# Side-chain swaps at a nanobody interface with a Clostridiales HPr domain

Target, an HPr domain-containing protein from a Clostridiales bacterium: MRELYVTLPDVQRVQKFVSTLTKLNGDFELVSGGHVLDARSLMGIFTLDLAHPILLRVYDESQPNINAMRPFLADGEEEIR

Starting nanobody (VHH): QVQLQESGGGLVQAGGSLRLSCAASGSISSFDGMGWYRQAPGKQRELVAAIVNGDDISYANSVKGRFTISRDNAANTVYLQMNSLKPEDTAVYYCNVVRRDSSGYLTEYWGQGTQVTVSS

A model of the two together, with the target as the first chain:
Amino acid sequence: MRELYVTLPDVQRVQKFVSTLTKLNGDFELVSGGHVLDARSLMGIFTLDLAHPILLRVYDESQPNINAMRPFLADGEEEIR
Amino acid sequence: QVQLQESGGGLVQAGGSLRLSCAASGSISSFDGMGWYRQAPGKQRELVAAIVNGDDISYANSVKGRFTISRDNAANTVYLQMNSLKPEDTAVYYCNVVRRDSSGYLTEYWGQGTQVTVSS
Repeated sequence: MRELYVTLPDVQRVQKFVSTLTKLNGDFELVSGGHVLDARSLMGIFTLDLAHPILLRVYDESQPNINAMRPFLADGEEEIR
Repeated sequence: QVQLQESGGGLVQAGGSLRLSCAASGSISSFDGMGWYRQAPGKQRELVAAIVNGDDISYANSVKGRFTISRDNAANTVYLQMNSLKPEDTAVYYCNVVRRDSSGYLTEYWGQGTQVTVSS
């Protein structure tokens, strides 16, 4: 399991994020403010505080999964190798 | 478990109106988010309208000013009033809710969908 911070500042970015995940295998979770949710749940994402970076859990750490998250990474997020 | 049942779909001419209802088993005041999605043939499901965190309402840009989401907590029902309907509003409309459990996990529930068809 790998943890990343992502930014999802508007509706369009959230929709693109969820659309990207729909094409990928494995489980993804978002964690914010004591809430954990399936990252593919668009309604669930809108219940989060989108003004700040959100923790993403990537359970299948395959290179395709990690690479697909790069456009959404918070600034300075390079902890994944 | 939460069960959702949509109703109110059908065939309507452009410029017309429909009101969708989504009846929930259990109290809707316990949901962290509730709303409506739609999916047209060959397209991805899109969020149409939502009520989140009590009273925060949002709409897709394509429906702003024409659609109104509301709820009746006593009837455990979420509504979508759709006015000034256009052929591009033709889709299956789905009710969706999310609720946080005691561990903090947000669980998502879906209705079976109701068809809305808008003819020109």

The site combines a helical stretch of the target, bearing L42, M43, G44, F46 and T47, with the strand from H35 to L37. Nanobody framework residues Y37 and L47, CDR2 residues A50, V52 and N53, and CDR3 residue V98 cover the helix. CDR3 also pairs with the strand, through backbone hydrogen bonds from G104 and L106 to target V36. Binder E108 and Q44 hydrogen-bond to target S41 and S19, respectively.

All structures here are modeled, so every effect on binding is a prediction rather than a measurement. Numbering is sequential along each chain and follows no antibody scheme. Each variant is built on, and compared with, the best design so far, called the incumbent.

## CDR contacts along the target helix and strand

The first variant combines V52→Y and L106→F. Binder V52 rests on target F46 and T47, while L106 bonds to the backbone of target V36 and lies against L37 and G44. Our model estimates that the pair greatly diminishes binding. No reliable pose emerges. Aromatic rings may be too bulky where aliphatic side chains fitted, but neither swap can be blamed individually.

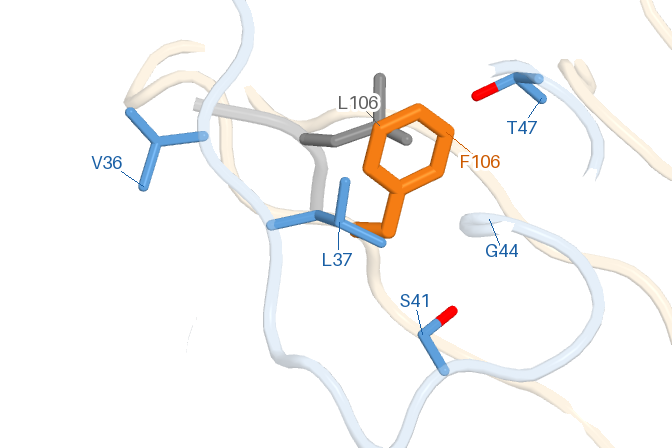
Binder L106→F beside target V36, L37, G44 and T47, with the old side chain in gray, the new one in orange and target residues in blue. The close-ups each come from a single predicted structure, whose polar contacts are dashed; the discussion ignores those that don't recur across predictions.

The next variant pairs M34→I with E108→Y. Binder M34, in CDR1, only grazes target M43, whereas E108 sits against target S41 and hydrogen-bonds to it. Grafting these swaps onto the incumbent is predicted to loosen its grip. The model cannot place the complex with confidence. Loss of the glutamate's hydrogen bond is a plausible cause, although the CDR1 change may contribute.

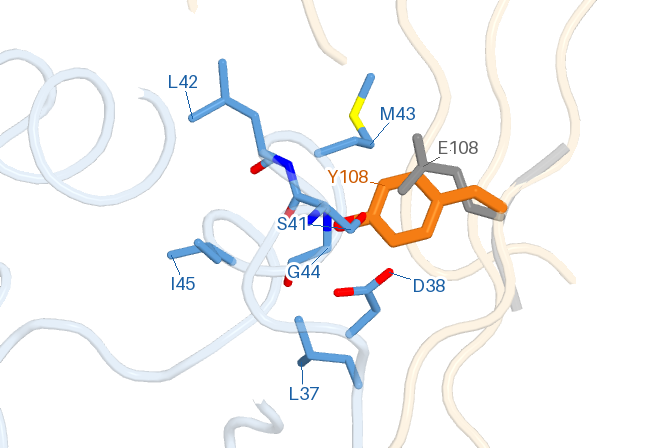
Binder E108→Y, overlaid on the earlier design's pose, near target D38, S41, L42 and M43.

N53→A comes together with E108→M. Binder N53 touches target T47 and hydrogen-bonds to its backbone, and E108 engages target S41. This variant is predicted to bind far less avidly than the incumbent. Its binding geometry is uncertain. Both swaps replace a hydrogen-bonding side chain with a nonpolar one, so the loss could arise at either position or both.

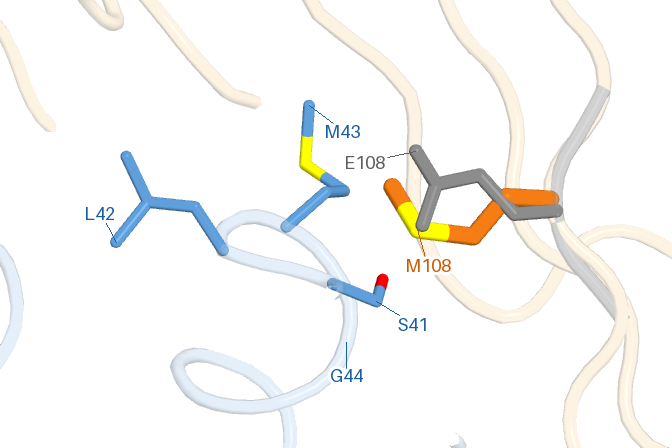
Binder E108→M, overlaid on the earlier design's pose, with target S41, L42, M43 and G44.

Another variant carries S58→I and L106→V. Binder S58, in CDR2, has no persistent contact with the target, while L106 meets target V36, L37 and G44. The predicted outcome for target engagement is an improvement, and this variant becomes the incumbent. I58 now lies against target F46. V106 keeps the backbone bond and the contact with target L37 but no longer reaches G44. Covering more of the phenylalanine ring is a plausible source of the gain, though this variant does not separate the swaps.

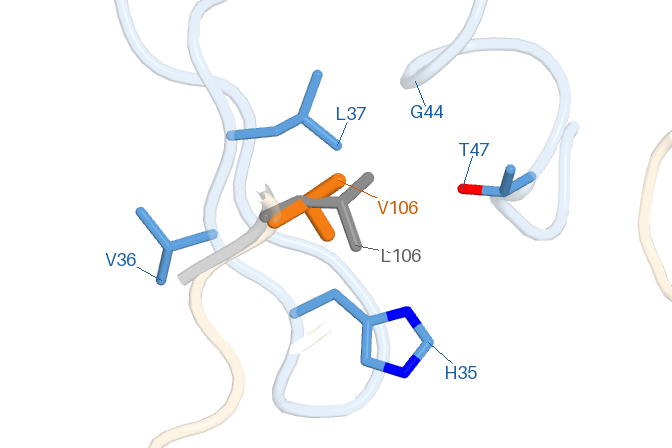
Binder L106→V alongside target V36, L37 and G44.

R100→Y changes a CDR3 arginine that, in the incumbent, leans on target H35 and hydrogen-bonds to it. The model flags this swap as probably looser than the incumbent. Y100 contacts target H35, L37 and T47, and its hydrogen bond goes to T47 in place of H35. Nearby, binder V98 loses contact with target G44. With interactions both gained and lost, the contacts offer no clear explanation.

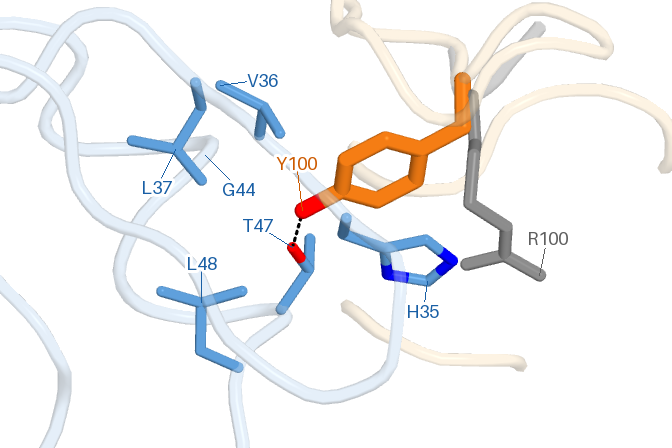
Binder R100→Y among target H35, L37, G44 and T47.

## Positions facing target M43 and F46

N96→K alters a residue at the base of CDR3 that sits against target M43. Given this swap, the model expects sharply diminished binding. K96 still touches the methionine, but binder V98 parts from target G44. A long, charged side chain is probably costly beside a hydrophobic residue, where it may have to shed water without gaining a partner.

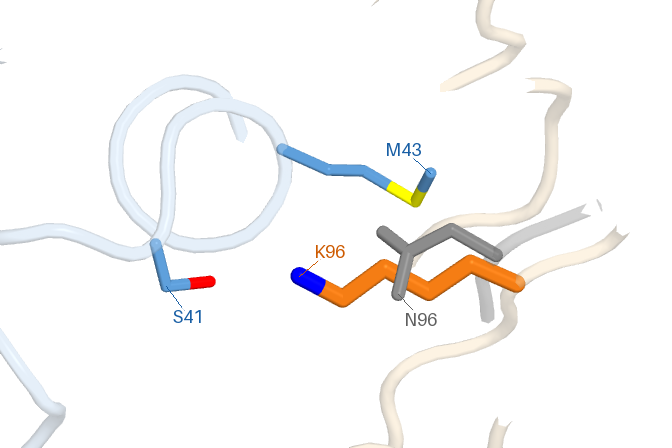
Binder N96→K near target S41 and M43.

I58→L replaces the binder isoleucine resting on target F46 with its isomer. Our model estimates that the swap weakens binding. L58 still meets the same ring, so the contacts alone do not explain the loss. Isoleucine branches closer to the backbone, which may give a better fit or better support the local strand conformation.

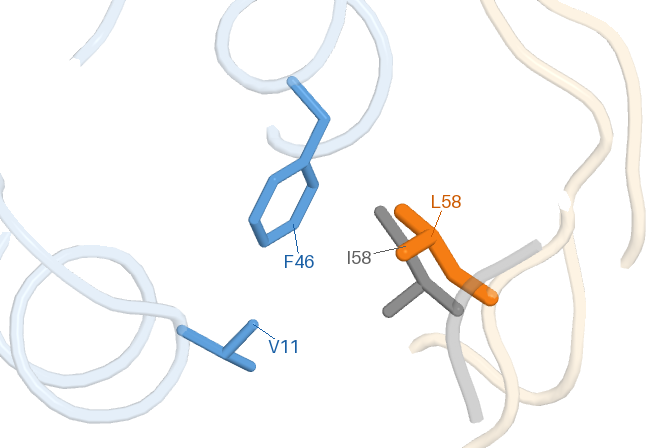
Binder I58→L with target V11 and F46.

I58→A trims that same neighbor of target F46 to a methyl group. Introducing it into the incumbent is predicted to loosen the grip severely. No dependable model of the complex results. Alanine is presumably too short to cover the ring, which supports a real contribution from the isoleucine.

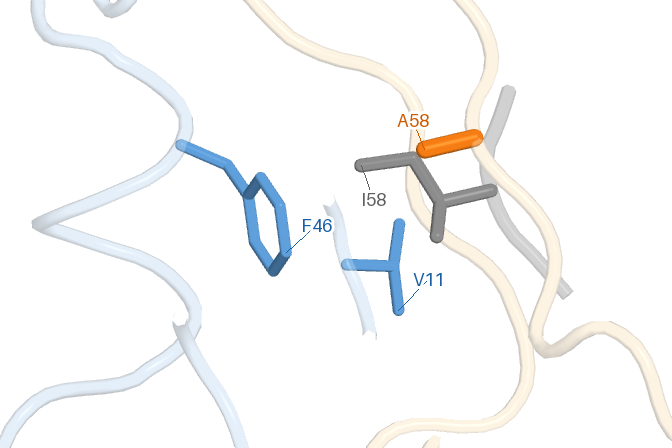
Binder I58→A with target V11 and F46.

N96→L exchanges the binder amide beside target M43 for a hydrocarbon of similar size. The variant is predicted to bind less avidly than the incumbent. L96 retains the methionine contact, and binder V98 again loses target G44. Hydrophobicity alone apparently brings no benefit here, perhaps because space is limited.

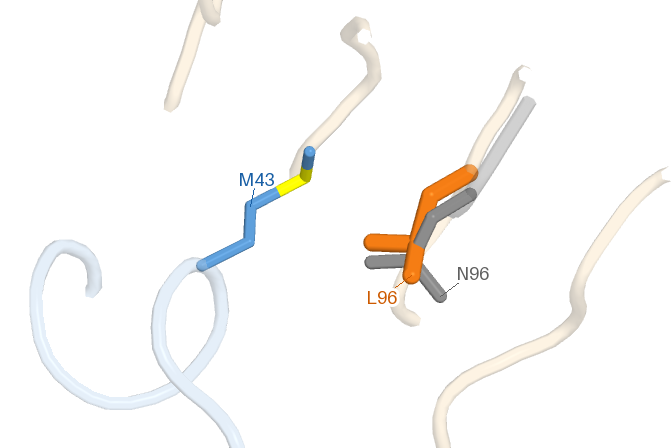
Binder N96→L next to target M43.

N96→L is next combined with V106→L. In the incumbent, N96 touches target M43, and V106 touches target L37 while bonding to the V36 backbone. The computed outcome for engagement is essentially no change, so the incumbent stays. L96 contacts the methionine, and L106 keeps the strand interactions and reaches target G44, which binder V98 loses. Because N96→L alone is unfavorable, leucine at 106 appears to compensate, suggesting that it suits this position better than valine.

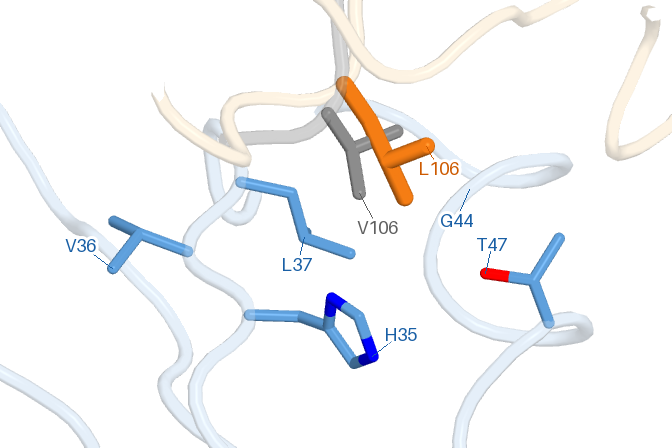
Binder V106→L, in the variant with N96→L, beside target V36, L37 and G44.

A related variant pairs N96→S with V106→L, again changing the binder residues that touch target M43 and the V36–L37 strand segment. Given these swaps, the model expects improved binding, and both pass into the new incumbent. S96 only brushes the methionine. L106 keeps its backbone bond and lies against target L37 and T47. Serine may give the methionine room while leucine fills space beside the strand, although their shares are not isolated. The contact between binder V98 and target G44 disappears here too, so its loss alone is unlikely to explain the earlier setbacks.

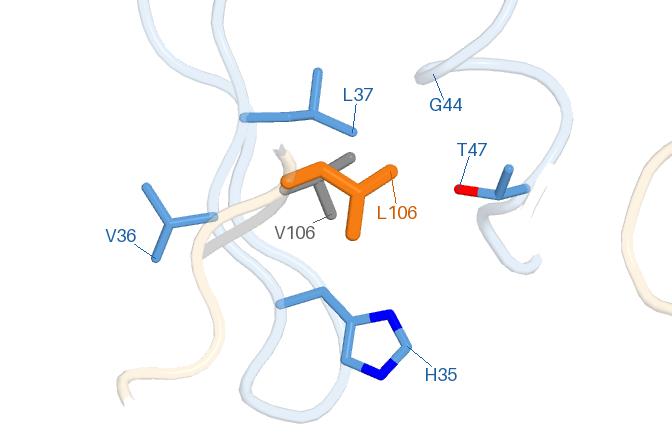
Binder V106→L, in the variant with N96→S, beside target V36, L37 and T47.

## CDR1 and CDR2 over the target helix

G33→V adds a branched side chain to a CDR1 glycine in marginal contact with target M43. Our model estimates a large drop in binding. It finds no convincing arrangement of the complex. Valine may crowd the target helix, or the loop may need a backbone conformation that glycine adopts more readily.

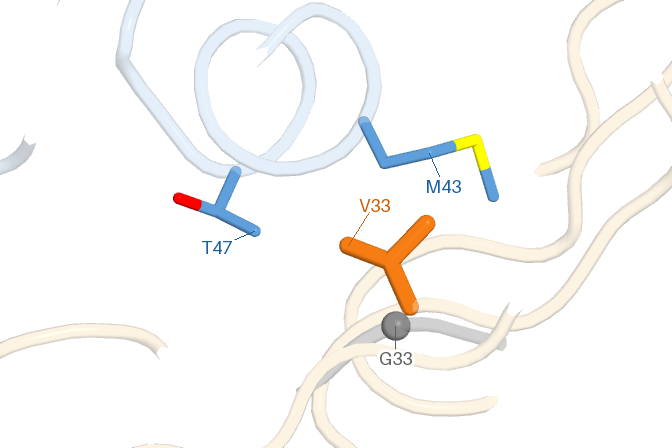
Binder G33→V near target M43 and T47.

I58→A is now made in the current incumbent, where I58 touches target V11 as well as F46. Grafting it on is predicted to loosen the grip. A58 makes no lasting contact with the target. The penalty is less severe than in the earlier background but points the same way, consistent with a need for enough hydrophobic bulk to reach this patch.

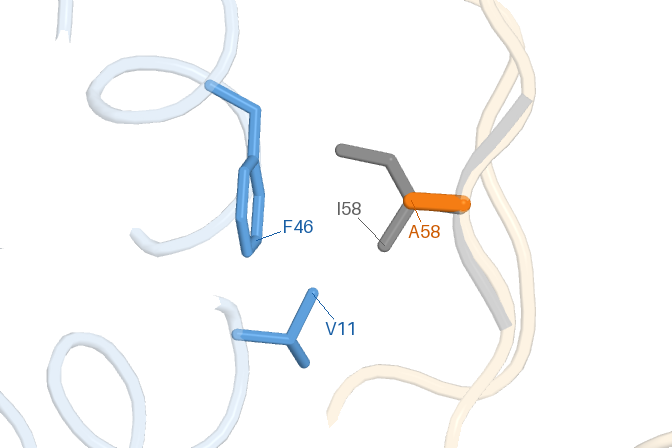
Binder I58→A opposite target V11 and F46.

A50→K replaces a small CDR2 residue lying directly against target M43. This variant is expected to bind much less avidly than the incumbent. Its pose is too uncertain for contacts to be assigned. As with lysine at binder position 96, added length and charge probably conflict with the close, nonpolar surroundings of the methionine.

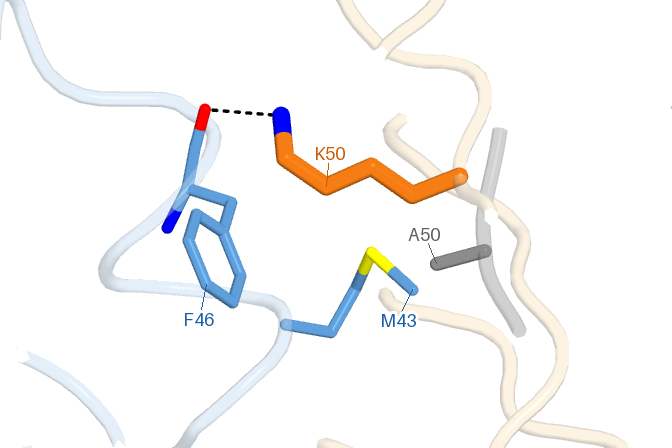
Binder A50→K with target M43 and F46.

## Around target S41, M43 and T47

E108→L changes only the binder glutamate that touches and hydrogen-bonds to target S41. The predicted outcome for engagement is a large loss. The model settles on no trustworthy pose. Leucine's side chain cannot accept a hydrogen bond from the serine hydroxyl, which is a likely cause. This swap isolates position 108 and suggests that losing the glutamate also hurt the earlier variants carrying tyrosine or methionine there.

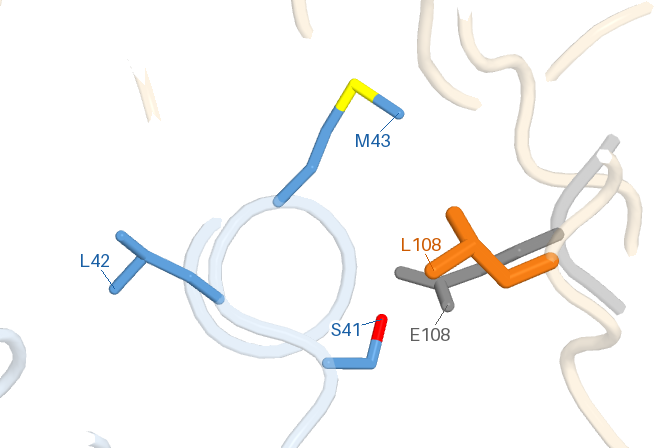
Binder E108→L beside target S41, L42 and M43.

G35→L is paired with N53→Y. Binder G35 lies at the edge of contact with target M43, and N53 rests on target T47 and bonds to its backbone. The model flags the pair as probably far looser than the incumbent. No well-defined complex is obtained. Leucine could take space the methionine needs, and tyrosine could forfeit the backbone bond, but their effects cannot be separated.

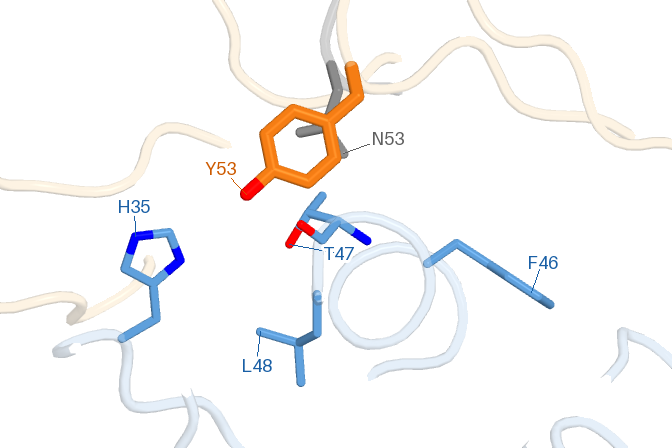
Binder N53→Y, overlaid on the earlier design's pose, near target H35, F46, T47 and L48.

R100→Y is made in the background carrying S96 and L106, where the arginine still touches and hydrogen-bonds to target H35. Given this swap, the model expects improved binding, and the variant becomes the incumbent. Y100 lies against target H35 and T47 and hydrogen-bonds to T47, so it bridges strand and helix.

The same swap was unfavorable alongside binder N96 and V106. There the tyrosine also touched target L37, and the swap cost the contact between binder V98 and target G44, which this background already lacks. The longer L106 may steer the ring into a better position, but the backgrounds also differ at 96, and the cause of the reversal remains uncertain.

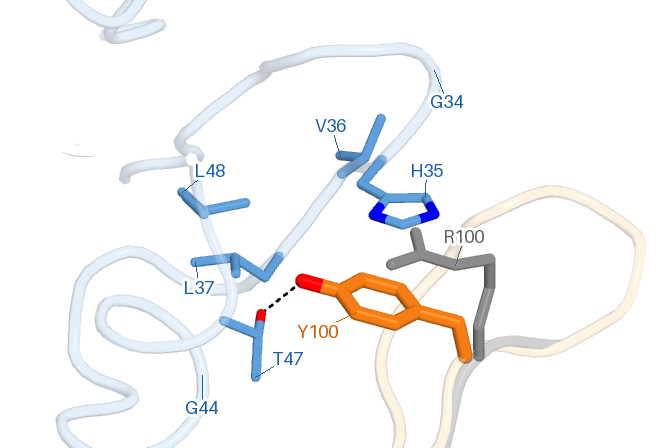
Binder R100→Y with target H35, V36, L37 and T47.

G35→V, on its own, alters a CDR1 glycine that scarcely reaches target M43. Our model estimates that the swap greatly diminishes binding. V35 now presses against the methionine, as does binder V52. Meanwhile binder Y37 loses its packing against target M43, binder N53 against target T47, and binder I58 against target V11. The valine probably fills space that the methionine occupied and shifts the helix, so a local contact is gained at the expense of the wider fit.

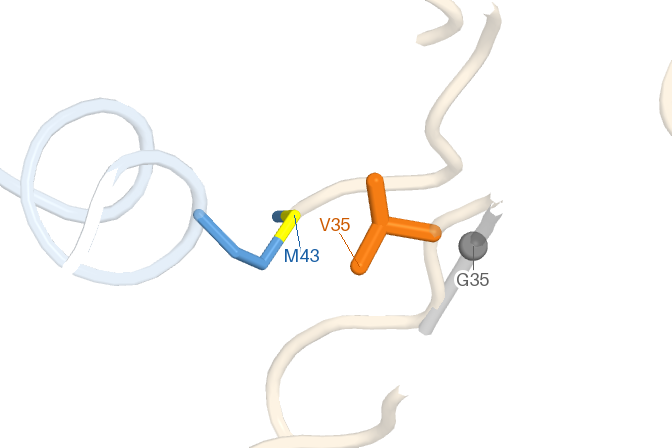
Binder G35→V next to target M43.

## The interface as a whole

The best design overall has this sequence: QVQLQESGGGLVQAGGSLRLSCAASGSISSFDGMGWYRQAPGKQRELVAAIVNGDDIIYANSVKGRFTISRDNAANTVYLQMNSLKPEDTAVYYCSVVRYDSSGYLTEYWGQGTQVTVSS

It differs from the start by S58→I, N96→S and R100→Y, with position 106 back at its original leucine. It is predicted to bind far better than the starting nanobody, and its interface is modeled with confidence.

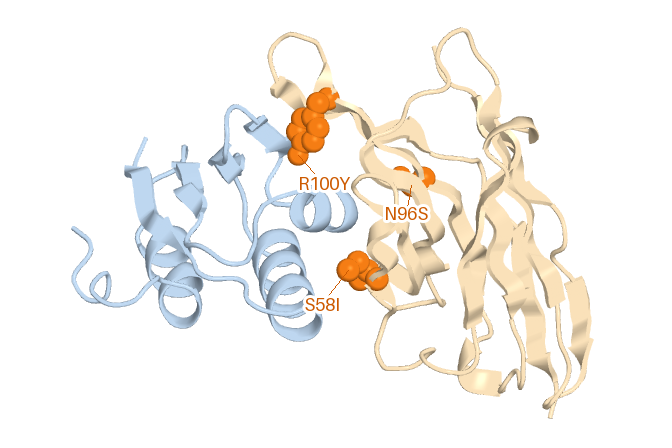
The whole final complex, with the target in pale blue, the binder in pale orange and the side chains that differ from the start as orange spheres.

The predictions favor a binder that leaves room for target M43. Binder Y37, A50 and V98 pack around it, while glycines at 33 and 35 and a small serine at 96 appear to keep the space open. Target F46 calls for aliphatic cover from binder L47, V52 and I58. Isoleucine at 58 also reaches target V11 and is preferred to leucine or alanine.

The favored design also retains its hydrogen bonds: binder E108 to target S41, binder N53 to the target T47 backbone, and the CDR3 backbone to target V36. The evidence is most direct for E108, since N53 changes only in paired swaps. The framework bonds from binder Y37 and Q44 persist but are untested. Along the target strand, the predictions lean toward leucine at binder position 106, and they favor tyrosine at 100 in the background with S96 and L106.

The swaps to avoid, on these predictions, add bulk or positive charge around target M43, shorten binder residue 58, or replace binder E108 with a hydrophobic residue. Additional contacts do not by themselves improve predicted binding, and a swap that is disfavored in one background can merit another test once its neighbors change.